Researcher: How does a nanobody hold a site where greasy side chains sit beside histidines and exposed backbone, burying the former without leaving polar groups unsatisfied? The target is a thioester dehydrase from Shewanella.

Target sequence: MTKSQLPHVLEHQSDACSASWRLQIAADHPAFAGHFPDHPILPGVVQLDWAVRMGCQQFGYPLAIAQIEVLKFQQLIVPNTQVTLTIKHDVAKQKLQFSLTDGERRFASGRIAFGTEANP

Starting nanobody: EVQLVESGGGLVQPGGSLRLSCAASGSILYIFDMAWYRQAPGKGRELVAGIIDGIGPGYADSVKGRFTISRDNAKNTLYLQMNSLRPEDTAVYYCAFLILNIRGLSSYYYWGQGTLVTVSS

Backbone model:
């Protein structure tokens, strides 16, 4: 799988240890192609790719991921959905915790670890 | 290298049952999608049933109530229980997994070899 097109960002806020982006998941986004005809669903791997790329850019990490932890998908994302990507940076552990939500709807979450194996 | 190994196809009478299995092996970090597709003679490949991002199952309308998809995550194995089979279910059945490999976000769709299901008197 290659890098997907980043989503359209409606709003973006950040501070030293967190960031959020309000995203428009356009119906014509290339990631829906072939996934699936007549039932377009945003692939989970694309959601993870966006979280990794946007988080690394925001918090200054190279795209050299050591581990993906506690990855969960709870609800499918369909075309024309607006979702909020939230990333919290655990500086001490060098991890990014991400979630994709819309209000009380939870679509996905996970944790991205950099640079080291499991660390106490 | 990831491999998908299918089994369970064959010839069956209308109204009969078959159970298909698809086991994945190799370097697997995460499985995003697990699905069964079929391709009847002269037709395109169509989705039959799927568990997408661990969410599901979902079924094509033509098989709803007759087919049951299930998984054994410990064995990375996907099953399709096919009951009340009809002649129109005749097709080559394929399993497909969207799998994340180690080292970042490199992922691929992997396909089984296909297993023929023939429903005929």
């Amino acid at each position: 799988m290659t890098k997907s097109q980043l989503p359209h960002v409606l709003e973006h806020q950040s501070d030293a240890c967190s960031a959020s982006w309000r995203l428009q998941i356009a119906a014509d986004h290339p990631a829906f192609a072939g996934h699936f005809p007549d039932h377009p669903i945003l692939p989970g791997v694309v959601q993870l790719d966006w979280a990794v790329r946007m988080g690394c850019q925001q918090f200054g990490y190279p795209l050299a991921i050591a581990q993906i932890e506690v990855l969960k998908f709870q609800q499918l994302i369909v075309p024309n959905t607006q979702v909020t990507l939230t990333i919290k940076h655990d500086v001490a552990k060098q991890k990014l915790q991400f979630s994709l939500t819309d209000g009380e709807r939870r679509f996905a979450s996970g944790r991205i670890a950099f640079g080291t194996e499991a660390n106490p | 290298e990831v491999q998908l190994v299918e089994s369970g196809g064959g010839l069956v009478q209308p109204g009969g049952s078959l159970r298909l299995s698809c086991a994945a092996s190799g370097s697997i970090l995460y499985i995003f999608d697990m699905a069964w597709y079929r391709q009847a003679p002269g037709k395109g490949r169509e989705l039959v049933a799927g568990i997408i991002d661990g969410i599901g199952p979902g079924y094509a309308d033509s098989v709803k109530g007759r087919f049951t998809i299930s998984r054994d995550n410990a064995k990375n194995t996907l099953y399709l229980q096919m009951n009340s089979l009809r002649p129109e279910d005749t097709a080559v059945y394929y399993c497909a997994f969207l799998i994340l490999n180690i080292r970042g976000l490199s992922s691929y769709y992997y396909w089984g070899q296909g297993t023929l299901v023939t429903v005929s008197s």

Modeller: The nanobody begins with mostly hydrophobic contacts from its three CDR loops and framework, plus hydrogen bonds to target H35 and the backbone of target G44. Numbering runs sequentially along each chain. Every structure and binding outcome here is computed rather than measured.

Researcher: Binder F32, in CDR1, lies against target G44, V45, L71 and F73. Is F32I good or bad for binding?

Modeller: Very bad, in the prediction. No reliable pose emerges, so there are no new contacts to read. A smaller, branched side chain probably cannot fill the ring's place.

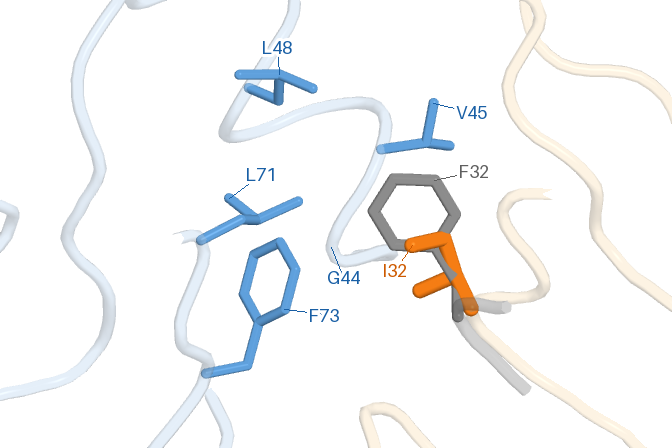
Close-up of F32I, with the old side chain gray, the new one orange, and target G44, V45, L48, L71 and F73 blue. These views use one predicted model apiece and draw its polar contacts as dashes; a bond that most other predictions lack is treated as absent in the text.

Researcher: Binder L100, in CDR3, grazes target L48. Could L100N cost the binder some grip?

Modeller: Yes, the predicted grip loosens. Asparagine only brushes target V45, and its amide may be poorly suited to these nonpolar neighbours.

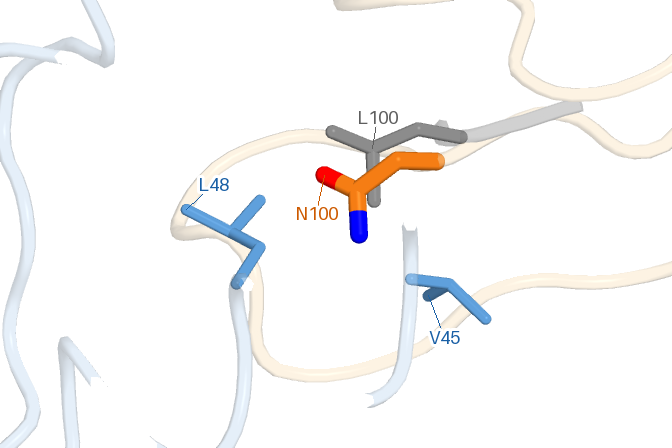
L100N with target V45 and L48.

Researcher: Back at binder F32, against target G44, V45, L71 and F73, does F32Y improve or worsen binding?

Modeller: It greatly worsens predicted binding, and the pose is uncertain. Since the ring is retained, the added hydroxyl is the likely problem.

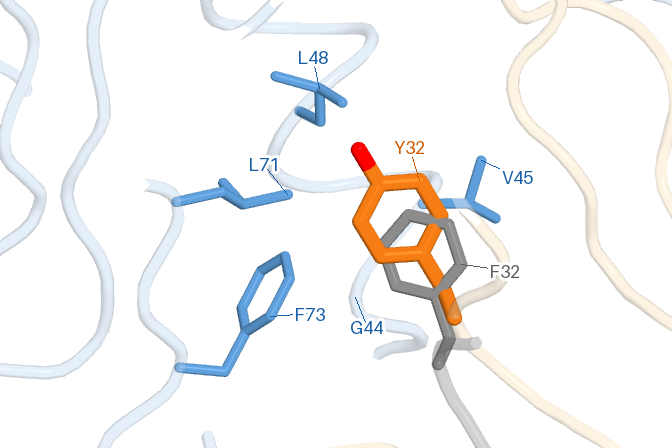
F32Y with target G44, V45, L48, L71 and F73.

Researcher: Binder G58, in CDR2, has no consistent target contact. What happens with G58I?

Modeller: Binding is predicted to improve, making this the best design so far. Isoleucine reaches target F36, H39 and I41, probably burying surface that glycine leaves uncovered.

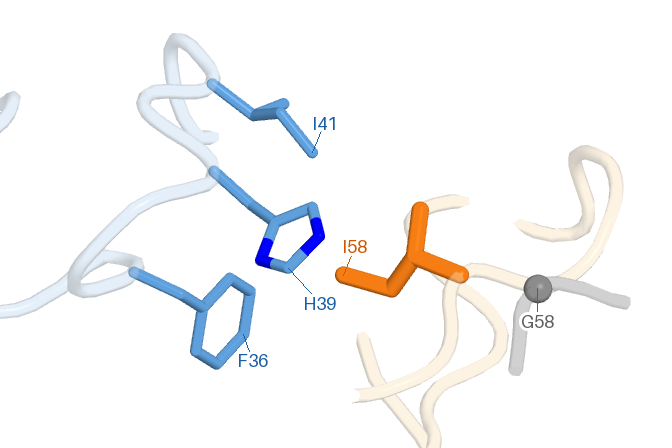
G58I with target F36, H39 and I41.

Researcher: With G58I carried forward, binder I55 in CDR2 rests along target F73, Q74, Q75 and L76. Is I55A beneficial, detrimental or neutral?

Modeller: Detrimental, as modelled. Alanine keeps only target L76, and binder D53 loses its hydrogen bond to the target G44 backbone. Isoleucine may both cover this stretch and position the loop.

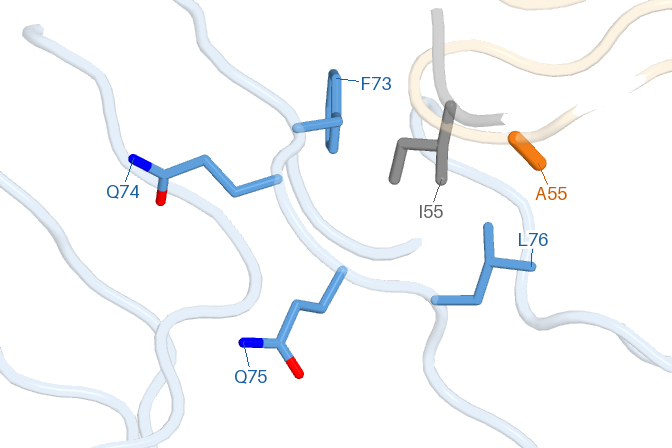
I55A with target F73, Q74, Q75 and L76.

Researcher: Binder D33, in CDR1, hydrogen-bonds to target H35. Is D33H good or bad?

Modeller: Very bad for predicted binding, with no dependable pose. Histidine is bulkier and lacks the negative charge, and either difference could spoil the pairing.

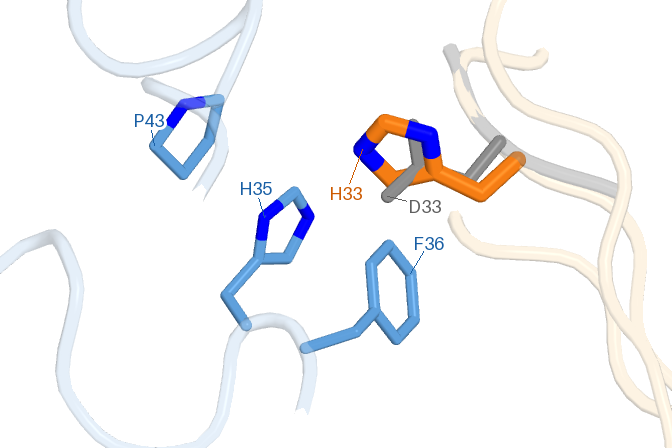
D33H with target H35, F36 and P43.

Researcher: Binder Y30, also in CDR1, leans on target L71 and F73. Could Y30T weaken the hold?

Modeller: Yes, the modelled hold weakens. Threonine just skims target L71 and seems too short to replace the aromatic surface.

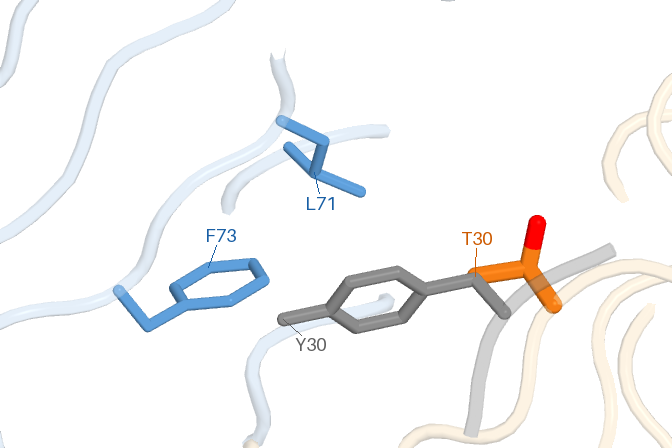
Y30T with target L71 and F73.

Researcher: Binder S107, in CDR3, lightly touches target V45. Can you tell me whether S107N improves or worsens binding?

Modeller: It worsens computed binding. Asparagine finds no lasting contact, and the pose shifts. Binder F32 gains target L48 and binder Y108 gains target V45, but binder D53 loses its backbone bond to target G44, and binder I55 leaves target F73. The larger side chain may not fit the original arrangement.

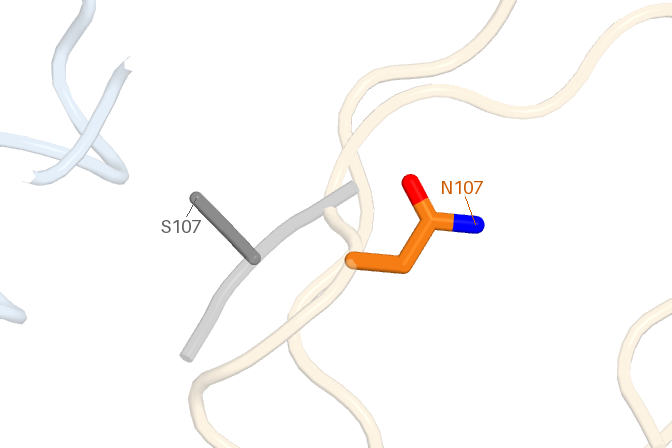
S107N, with the old binder laid onto the new pose.

Researcher: Binder Y109, in CDR3, brushes target H35 and F36. What happens when the binder carries Y109W?

Modeller: Binding is expected to improve, and the substitution joins G58I in the best design so far. Tryptophan settles against target F36, probably because its larger ring system spans the gap.

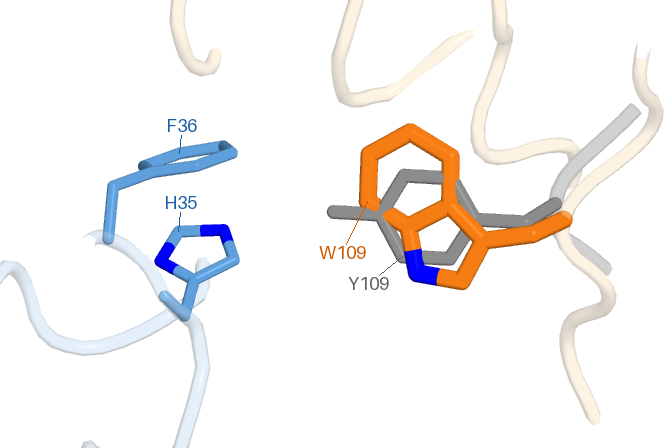
Y109W with target H35 and F36.

Researcher: Binder I102, in CDR3, contacts target Q67 and I68. Which label suits I102K: beneficial, detrimental or neutral?

Modeller: Neutral in the prediction, so isoleucine stays. Lysine makes no stable target contact, and the contacts do not explain why that loss is tolerated.

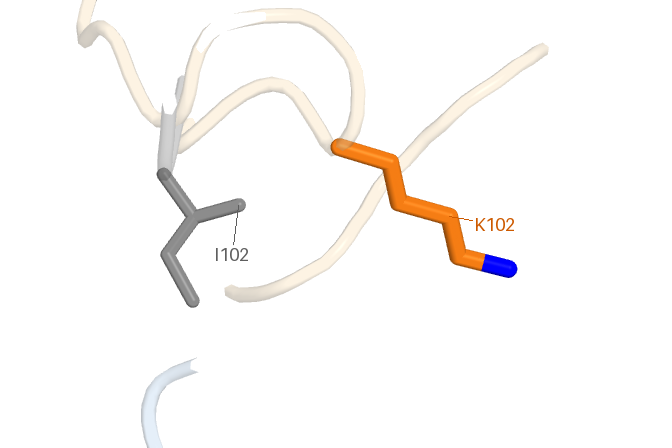
I102K, with the old binder laid onto the new pose.

Researcher: Return to binder I55, along target F73 through L76. Is I55H good or bad?

Modeller: Bad, as computed. Histidine keeps target Q74 and L76 and hydrogen-bonds to the Q74 backbone, but gives up F73 and Q75. Binder D33 gains target F36, while binder I52 loses target L76. The new bond apparently does not repay the lost packing.

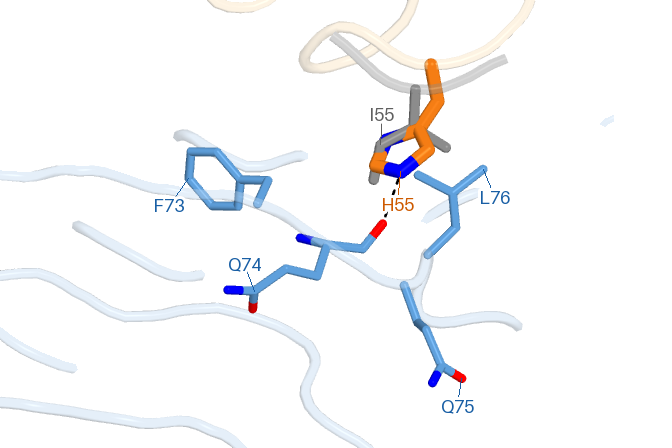
I55H with target F73, Q74, Q75 and L76.

Researcher: Could F32W, at the binder ring facing target G44, V45, L71 and F73, cost some grip?

Modeller: Yes, the predicted grip loosens sharply, and no trustworthy pose remains. Alongside isoleucine and tyrosine, this suggests a space closely matched to phenylalanine.

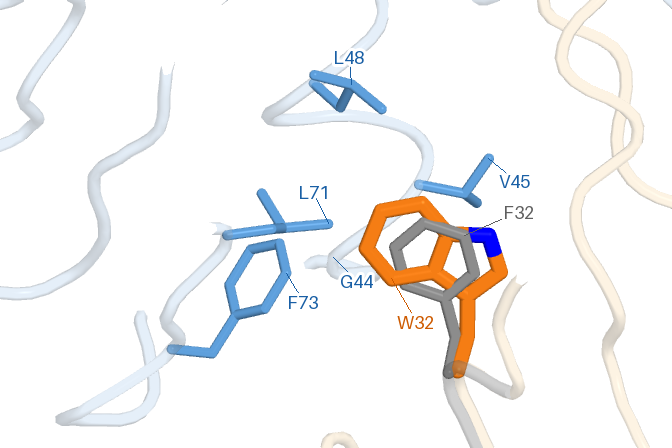
F32W with target G44, V45, L48, L71 and F73.

Researcher: Binder D33 has that hydrogen bond to target H35. Does D33N improve or worsen binding?

Modeller: It worsens modelled binding severely, although asparagine still bonds to H35. The two side chains are similar in size, which points to the negative charge as important.

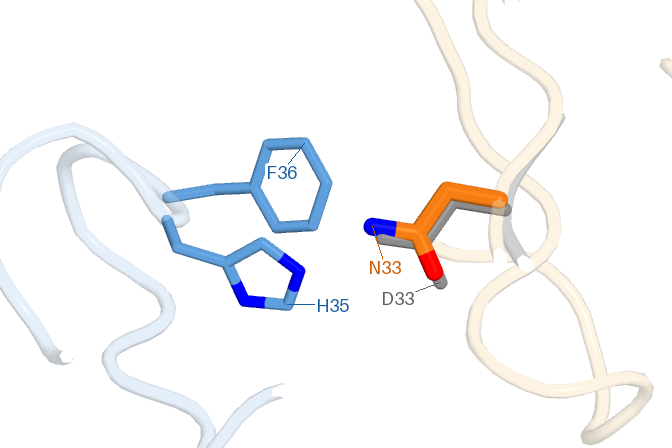
D33N with target H35 and F36.

Researcher: And what happens with D33M, at the same partner of target H35?

Modeller: Predicted binding deteriorates greatly, with no convincing pose. Methionine, like histidine and asparagine, lacks the carboxylate this spot seems to need.

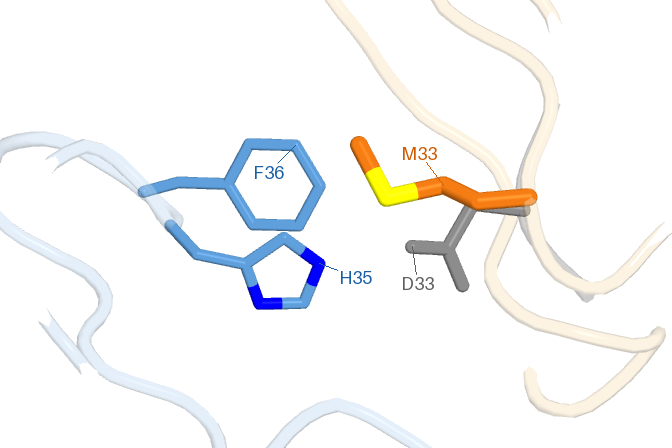
D33M with target H35 and F36.

Researcher: With G58I+Y109W in place, binder F32 still meets target G44, V45, L71 and F73. Is F32Y beneficial, detrimental or neutral in this trial?

Modeller: Strongly detrimental again, by prediction. This time there is a pose, in which tyrosine keeps target G44, V45 and F73 but loses L71. Its hydroxyl may crowd the site or be costly to bury.

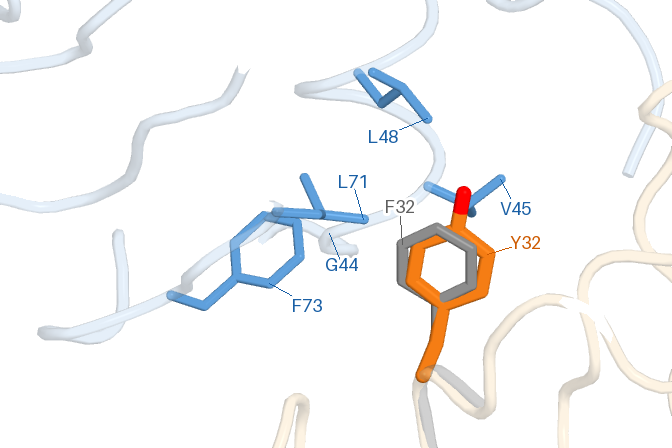
F32Y beside target G44, V45, L48, L71 and F73.

Researcher: Binder I52, in CDR2, sits against target F36, I41 and L76. Is I52V good or bad?

Modeller: Good for predicted binding, and it is kept. Valine touches the same residues, while binder S107 now rests on target V45. A smaller side chain may let the binder seat better, though the local contacts do not explain the gain.

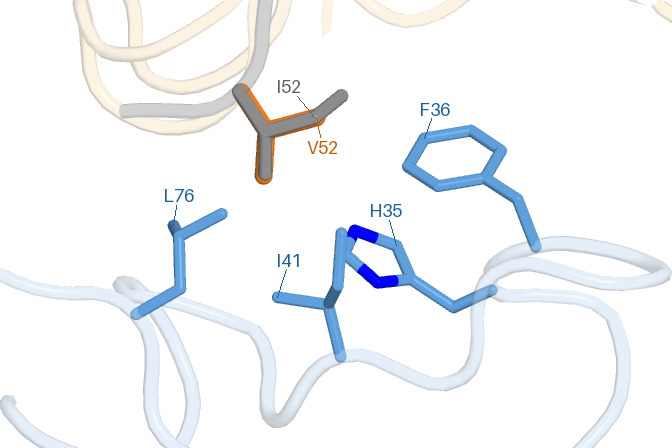
I52V with target H35, F36, I41 and L76.

Researcher: Which design is best overall?

Modeller: The one carrying I52V+G58I+Y109W. It is predicted to bind far better than the start, with a confidently modelled interface.

Final sequence: EVQLVESGGGLVQPGGSLRLSCAASGSILYIFDMAWYRQAPGKGRELVAGIVDGIGPIYADSVKGRFTISRDNAKNTLYLQMNSLRPEDTAVYYCAFLILNIRGLSSYWYWGQGTLVTVSS

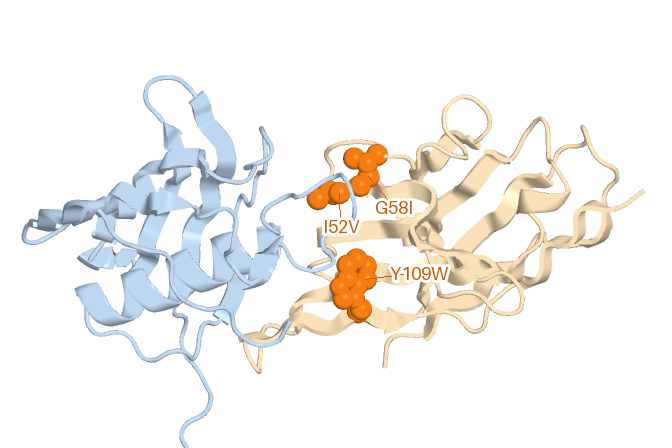
The whole final complex, with the target pale blue, the binder pale orange, and side chains that differ from the start as orange spheres.

Researcher: So what does this target want from a binder?

Modeller: In CDR1, the predictions favor phenylalanine at 32, against target G44, V45, L71 and F73, and aspartate at 33, paired with target H35. Even close relatives fare badly at both. They also favor hydrophobic cover around target F36, from valine at binder position 52, isoleucine at 58 and tryptophan at 109. Isoleucine is preferred at binder position 55, along target F73 through L76, with binder D53 keeping its bond to the target backbone.

On the binder, they argue against shrinking Y30 to threonine, exchanging I55 for alanine or histidine, and putting asparagine at 100 or 107, whereas position 102 tolerates lysine. Overall, they favor well-fitted nonpolar side chains around an unchanged F32 and D33.